# Side-chain swaps in a nanobody against a colicin-like immunity protein

The target is the self-protective colicin-like immunity protein from Bacteroidales: MASLDELIRQDEEENQQELAFIRSQIPADMKEFFSDSDILYIMDAIVDYYYSSGILEGDDEEVDIDMEKVADYVCKQAKKDNVGTFDPQDVFFIVQADLDYQEQNL

The starting binder is a nanobody, numbered sequentially along its chain: QLQLVESGGGLVQAGGSLRLSCTASGSTQLMGWFRQGPGKEREFVAYIDTLLGRKYYADSVKGRFTISRDNAKNTLYLQMNSLKSEDTAVYYCAAWPPESKKMIKVWGKGTRVTVSS

Computed backbone of the complex, before any changes:
Amino acid sequence: MASLDELIRQDEEENQQELAFIRSQIPADMKEFFSDSDILYIMDAIVDYYYSSGILEGDDEEVDIDMEKVADYVCKQAKKDNVGTFDPQDVFFIVQADLDYQEQNL
Amino acid sequence: QLQLVESGGGLVQAGGSLRLSCTASGSTQLMGWFRQGPGKEREFVAYIDTLLGRKYYADSVKGRFTISRDNAKNTLYLQMNSLKSEDTAVYYCAAWPPESKKMIKVWGKGTRVTVSS
């Protein structure tokens, strides 16, 4: 089987591709306020919300994504993890860019 | 639209190993495996986030099953080791592509795994 390390490295390259897309979509003044590691953390926290909220485990064929709830969750987690204090309105733009990226790659 | 095709199911002796594959027609971030045993409801087995490689497992398979993905081939894997008769089921690949601010659940057709004693 292919090594686990090789599969993980492929994921890192895709992370950088999404990171670049997000940076291209957010307002210019926000680019200065969020480091690459901040955006990568936010991308991970978005996924953590999906798993922790239980929306993936239901029987529903469709589940609404409430971007404000996602942004609020991310901000709470960032504070809890001592990553930073983010403005939910700024994080909302990043959540929107993340969703736009995911929809483009279908 | 996104399509998922599973393969790799079969008959295996208890204690054995098997690797399932799921090929996706396109890229999506959230993918996972479910299974449905005889007379049982479909249940969660494992999720993977293809972005950061975070993996989540049902308690019943932790330490025995490994989920992974080859993003270049749009292929999801489930390596199943130390198989038990309780693992006998039809295994389904699932994905949750976003569309218009919604998660749309997509299922594969399933692949059968039979574990004999």
């Amino acid at each position: 089987m292919a090594s686990l390390d090789e599969l993980i490295r492929q994921d890192e390259e895709e992370n950088q591709q999404e990171l670049a897309f997000i940076r291209s979509q957010i307002p210019a003044d926000m680019k200065e306020f969020f480091s690459d590691s901040d955006i990568l953390y936010i991308m991970d926290a978005i996924v953590d919300y999906y798993y922790s909220s239980g929306i993936l485990e239901g029987d529903d064929e469709e589940v609404d994504i409430d971007m404000e709830k996602v942004a609020d969750y991310v901000c709470k987690q960032a504070k809890k993890d001592n990553v930073g204090t983010f403005d939910p309105q700024d994080v909302f733009f990043i959540v929107q860019a993340d969703l736009d990226y995911q929809e483009q790659n279908l | 639209q996104l399509q998922l095709v599973e393969s790799g199911g079969g008959l295996v002796q208890a204690g054995g190993s098997l690797r399932l594959s799921c090929t996706a027609s396109g890229s999506t971030q959230l993918m996972g495996w479910f299974r449905q045993g005889p007379g049982k409801e479909r249940e969660f087995v494992a999720y993977i986030d293809t972005l950061l490689g975070r993996k989540y497992y049902a308690d019943s398979v932790k330490g025995r099953f490994t989920i992974s993905r080859d993003n270049a081939k749009n292929t999801l894997y489930l390596q199943m080791n130390s198989l038990k008769s309780e693992d006998t089921a039809v295994y389904y690949c699932a994905a949750w592509p976003p569309e218009s601010k919604k998660m749309i659940k997509v299922w594969g057709k399933g692949t059968r795994v039979t574990v004999s004693s």

All structures and effects on binding described here are computed predictions, not measurements.

## Lysine 101 to threonine

With lysine 101 to threonine, the binder may well bind about as before. Neither design has a reliable placement on the target, so there are no contacts to compare. The starting design remains the parent, the best design so far on which each variant is built.

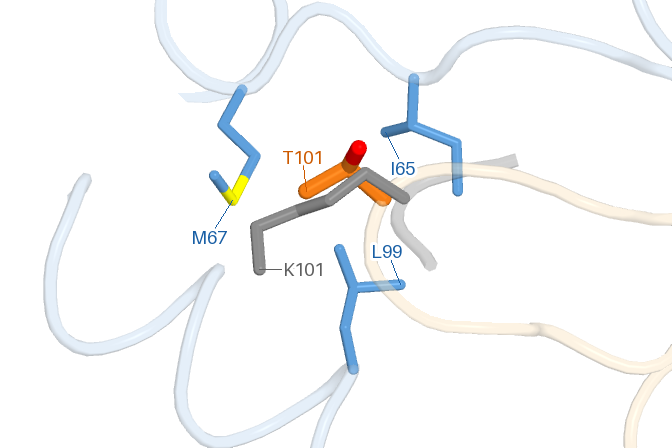
Lysine 101 to threonine, with the old side chain in gray, the new one in orange and target Ile65, Met67 and Leu99 in blue. The close-ups each come from a single predicted structure, whose polar contacts are dashed; the discussion ignores those that don't recur across predictions.

## Lysine 55 to proline, glutamate 99 to proline, lysine 101 to glycine

Against the parent, these swaps are predicted to leave a poorer binder, and they are dropped. Proline restricts a backbone and glycine loosens it, but with both placements uncertain, contacts cannot explain the decline.

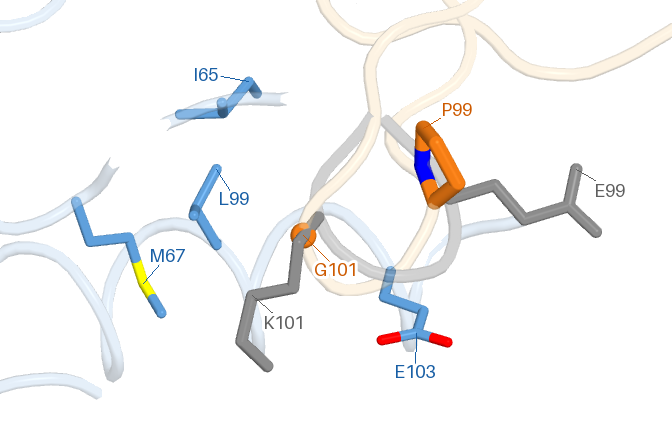
Lysine 101 to glycine and glutamate 99 to proline, with target Ile65, Met67, Leu99 and Glu103.

## Glutamine 29 to tyrosine, leucine 52 to glycine, lysine 105 to arginine

This variant's predicted affinity rises above the parent's, and a credible complex emerges. Binder Tyr29 rests against target Tyr50 and Gln102, while binder Gly52 only grazes target Asp11. Binder Arg105 hydrogen-bonds to the backbone of the target loop at Gly58, Asp59 and Asp60, and its main chain pairs with that of target Glu61.

Aromatic packing and arginine's hydrogen-bond donors could both help, but no swap can be credited alone. All three carry forward.

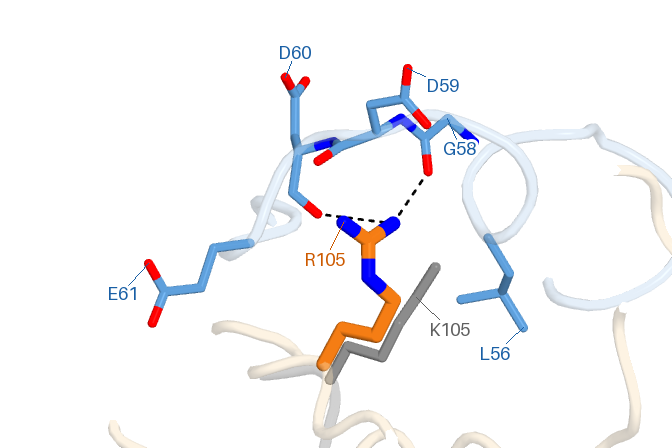
Lysine 105 to arginine, with target Leu56, Gly58, Asp59, Asp60 and Glu61.

## Arginine 54 to histidine

This swap is predicted to be unfavorable for binding. Binder Arg54 lies against target Asp44 and Val47 and forms a salt bridge with the aspartate. Histidine, shorter and mostly uncharged, hydrogen-bonds to Asp44 but gives up the bridge and the Val47 contact, a likely cost. Binder Leu30 also loses touch with target Tyr51. Arginine stays.

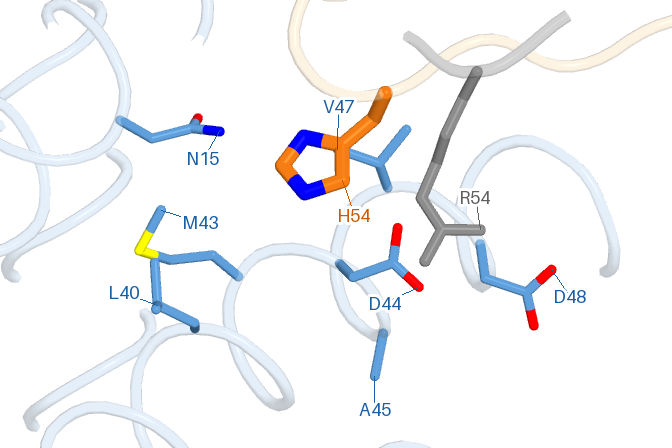
Arginine 54 to histidine, with target residues including Asp44 and Val47.

## Tyrosine 29 to methionine, tyrosine 56 to aspartate, methionine 103 to aspartate

With these swaps, the binder is expected to bind far less avidly. In the parent, Tyr29 meets target Tyr50 and Gln102, Tyr56 meets target Tyr51, and Met103 nestles among target Tyr50, Val63 and Ile65. The variant has no dependable placement. Charged aspartates probably suit these largely nonpolar surfaces poorly, though the effects cannot be separated. The parent stands.

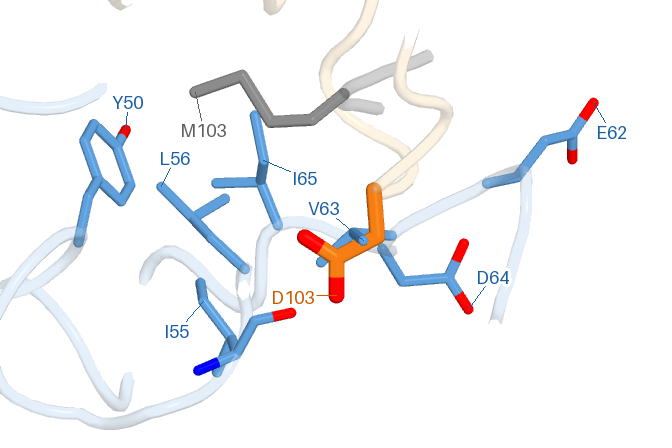
Methionine 103 to aspartate, overlaid on the parent's pose, with target residues including Tyr50, Val63 and Ile65.

## Tyrosine 47 to phenylalanine, aspartate 49 to threonine, arginine 54 to serine

Relative to the parent, this combination is predicted to give a weaker binder. Binder Phe47 keeps the packing against target Tyr51 and Leu56 and adds Val47. However, binder Thr49 lacks the aspartate's backbone hydrogen bond to target Tyr51, and binder Ser54 cannot form the salt bridge to target Asp44. Losing that bridge fits the histidine result, although the other swaps may contribute. None is kept.

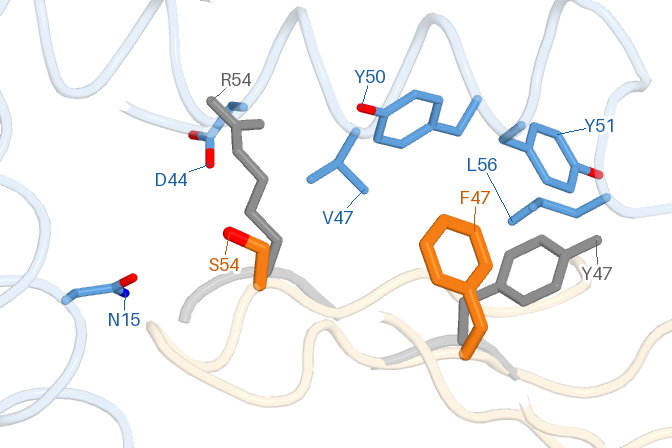
Arginine 54 to serine and tyrosine 47 to phenylalanine, with the parent overlaid on the new pose, beside target Asp44, Val47, Tyr51 and Leu56.

## Tryptophan 96 to valine

Computed affinity for this variant falls far below the parent's. Binder Trp96 leans on target Leu56, and with valine the complex is no longer well defined. The small side chain may fail to reach the leucine or to support the binder's own loop. Tryptophan is retained.

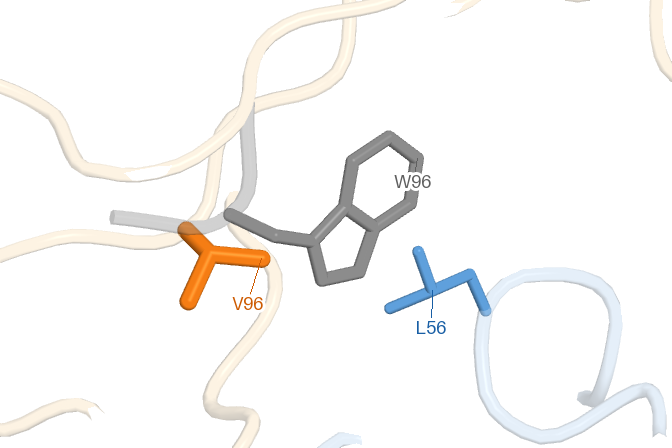
Tryptophan 96 to valine, with target Leu56.

## Leucine 30 to asparagine

This swap is modelled as highly unfavorable for binding. Binder Leu30 sits against target Tyr50 and Tyr51, whereas the variant cannot be placed with confidence. Asparagine is similar in size but polar, which suggests that these rings need a hydrophobic partner. Leucine stays.

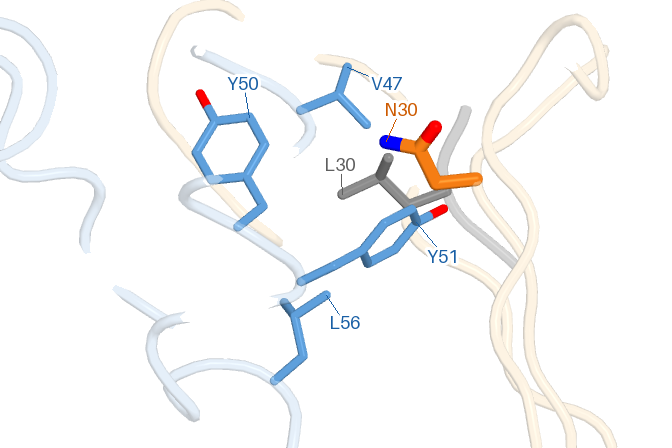
Leucine 30 to asparagine, overlaid on the parent's pose, with target Val47, Tyr50, Tyr51 and Leu56.

## Arginine 54 to tyrosine, proline 98 to tryptophan, serine 100 to lysine

With these swaps, the binder is predicted to hold the target far less tightly. The parent's Arg54 pairs with target Asp44, its Pro98 fits against target Gln102, Glu103 and Leu106, and its Ser100 brushes Glu103. The variant has no trustworthy placement and is discarded. A lost charge pair or a bulkier, reshaped loop could be responsible.

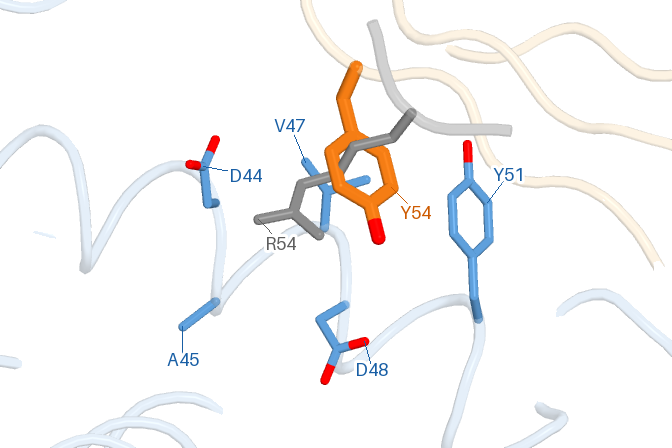
Arginine 54 to tyrosine, with target Asp44, Val47, Asp48 and Tyr51.

## Methionine 103 to asparagine

Against the parent, this swap is expected to leave a much poorer binder. Binder Met103 pairs its backbone with the target strand at Val63 and packs among target Tyr50, Val63 and Ile65. With asparagine, the placement becomes uncertain. As with aspartate earlier, a short polar group probably cannot fill this hydrophobic patch. Methionine remains.

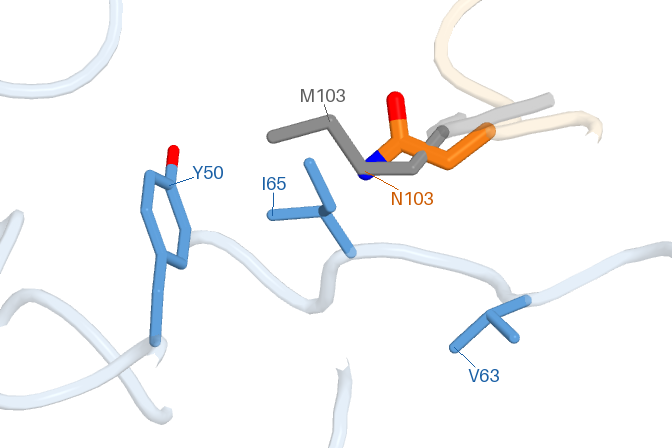
Methionine 103 to asparagine, with target Tyr50, Val63 and Ile65.

## Tyrosine 29 to isoleucine

This variant's modelled affinity is lower than the parent's. Binder Tyr29 contacts target Tyr50 and Gln102, but isoleucine yields no reliable complex. Hydrophobicity alone seems insufficient, perhaps because a branched side chain lacks a ring's reach and flat face. Tyrosine stays.

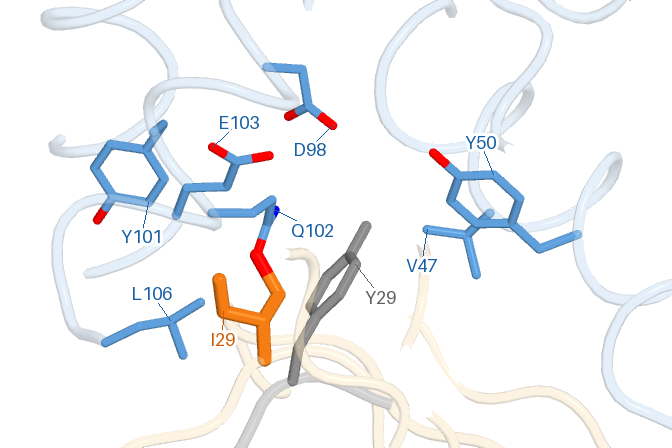
Tyrosine 29 to isoleucine, with target residues including Tyr50 and Gln102.

## Proline 97 to asparagine

This swap is predicted to be strongly favorable for binding. Binder Pro97 only skims target Leu106, whereas Asn97 settles against it and neighbouring Pro98 gives up its own contact with that leucine. So small an exchange does not explain so large a gain, although removing proline may let the loop relax. The variant becomes the parent.

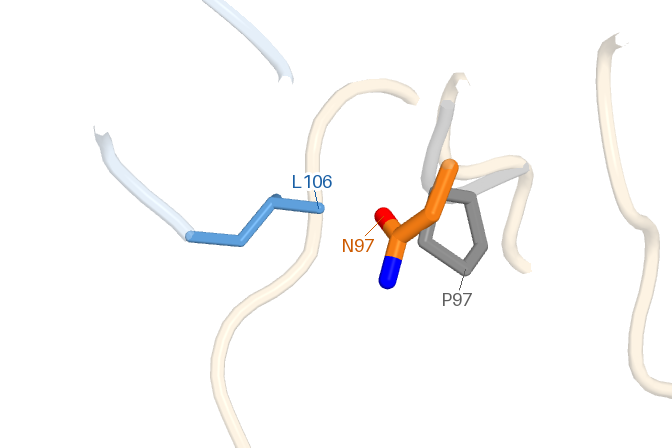
Proline 97 to asparagine, with target Leu106.

## Arginine 105 to tyrosine

With this swap, the binder is expected to bind much as before. Arginine's hydrogen bonds to the target backbone at Gly58, Asp59 and Asp60 disappear. Tyrosine instead bonds to the backbone of target Ile55 and lies along Leu56, Gly58, Glu61, Glu62 and Val63. Main-chain pairing with target Glu61 persists, and the new contacts apparently offset the lost ones. The parent keeps arginine.

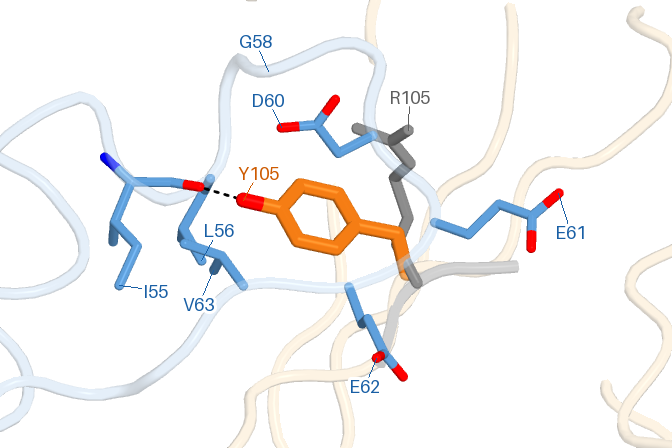
Arginine 105 to tyrosine, with target Ile55, Leu56, Gly58 and Asp60 through Val63.

## Leucine 51 to glycine

Compared with the parent, this swap is predicted to make a better binder. Binder Leu51 rests on target Glu14 and Asn15, while glycine instead makes a backbone hydrogen bond to target Gln10. Binder Thr50 now meets target Glu14, and binder Gly53 gains a backbone hydrogen bond to target Asp11.

Removing bulk may let the loop approach this helix, outweighing the new proximity of like charges on binder Asp49 and target Asp11. Glycine carries forward.

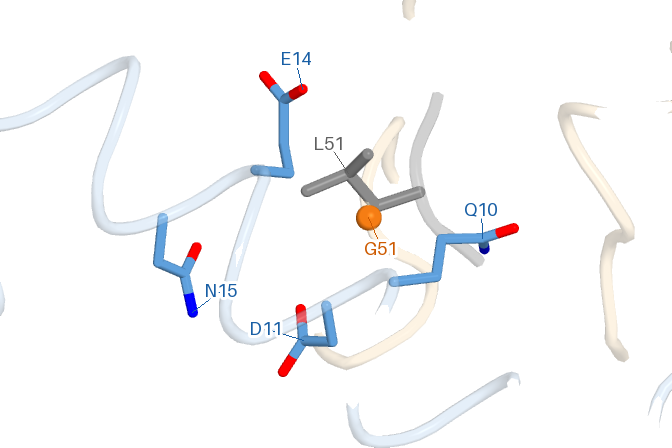
Leucine 51 to glycine, with target Gln10, Asp11, Glu14 and Asn15.

## Tyrosine 29 to tryptophan

Predicted affinity for this variant roughly matches the parent's. Tryptophan preserves the packing with target Tyr50 and Gln102 and adds Leu99, consistent with a preference for an aromatic ring. Other packing gains may be balanced by lost hydrogen bonds, from binder Tyr47 to target Glu57 and from binder Trp96 to the backbone of target Leu56. The parent is unchanged.

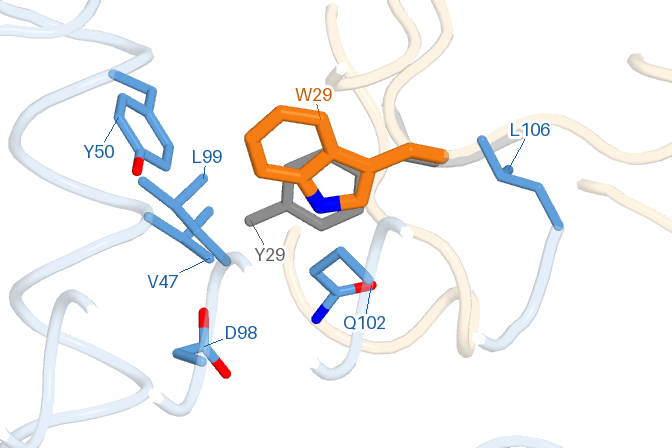
Tyrosine 29 to tryptophan, with target residues including Tyr50, Leu99 and Gln102.

## Glycine 53 to histidine, arginine 54 to tyrosine, arginine 105 to lysine

Together, these swaps are computed to be unfavorable for binding. Binder His53 trades a backbone hydrogen bond to target Asp11 for a bond to Asn15. Binder Tyr54 bonds to target Asp48 but forfeits the Asp44 salt bridge, and binder Lys105 no longer bonds to target Asp59 or Asp60. Binder Gly51 also loses its bond to target Gln10. Any of these losses could matter, and the variant is dropped.

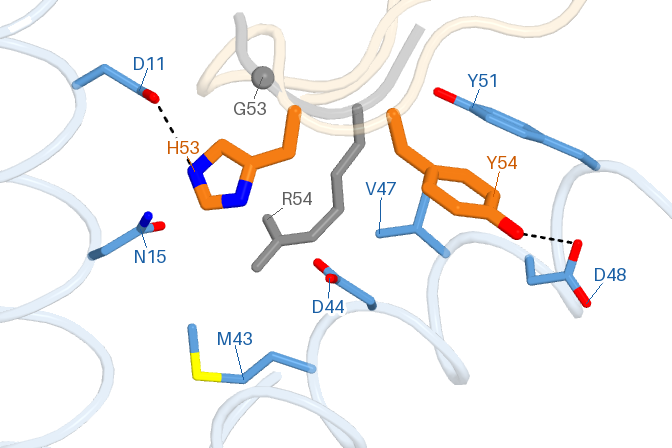
Arginine 54 to tyrosine and glycine 53 to histidine, with target residues including Asp11, Asn15, Asp44 and Asp48.

## The resulting design

The best design, predicted to bind far better than the start, combines glutamine 29 to tyrosine, leucine 51 to glycine, leucine 52 to glycine, proline 97 to asparagine and lysine 105 to arginine.

Its sequence is: QLQLVESGGGLVQAGGSLRLSCTASGSTYLMGWFRQGPGKEREFVAYIDTGGGRKYYADSVKGRFTISRDNAKNTLYLQMNSLKSEDTAVYYCAAWNPESKKMIRVWGKGTRVTVSS

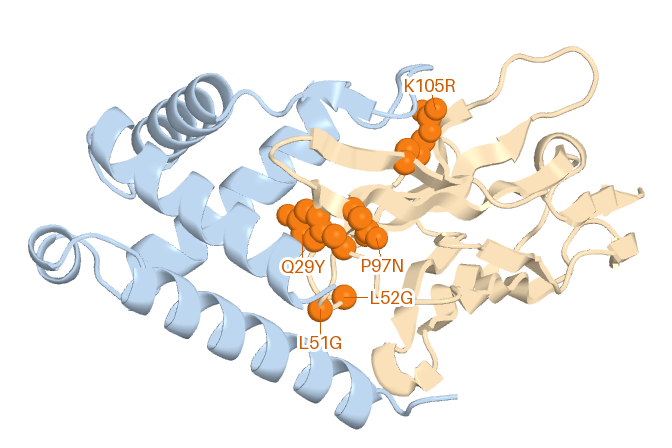
The whole final complex, with the target in pale blue, the binder in pale orange and side chains that differ from the start as orange spheres.

## What this target wants from a binder

The predictions favor hydrophobic cover for target Tyr50, Tyr51, Leu56, Val63 and Ile65. The binder supplies it through Leu30, Trp96, Met103 and an aromatic residue at 29, either tyrosine or tryptophan.

Around that core, they favor binder Arg54 opposite target Asp44, a small Gly51 beside the helix bearing target Gln10, and asparagine over proline at binder position 97, near target Leu106. Binder position 105 pairs its backbone with target Glu61 and accepts either arginine or tyrosine.

The swaps to avoid in the binder are short polar residues at 30 or 103, a small side chain at 96 and an aliphatic one at 29. Every variant that replaces Arg54 is also predicted to bind more weakly.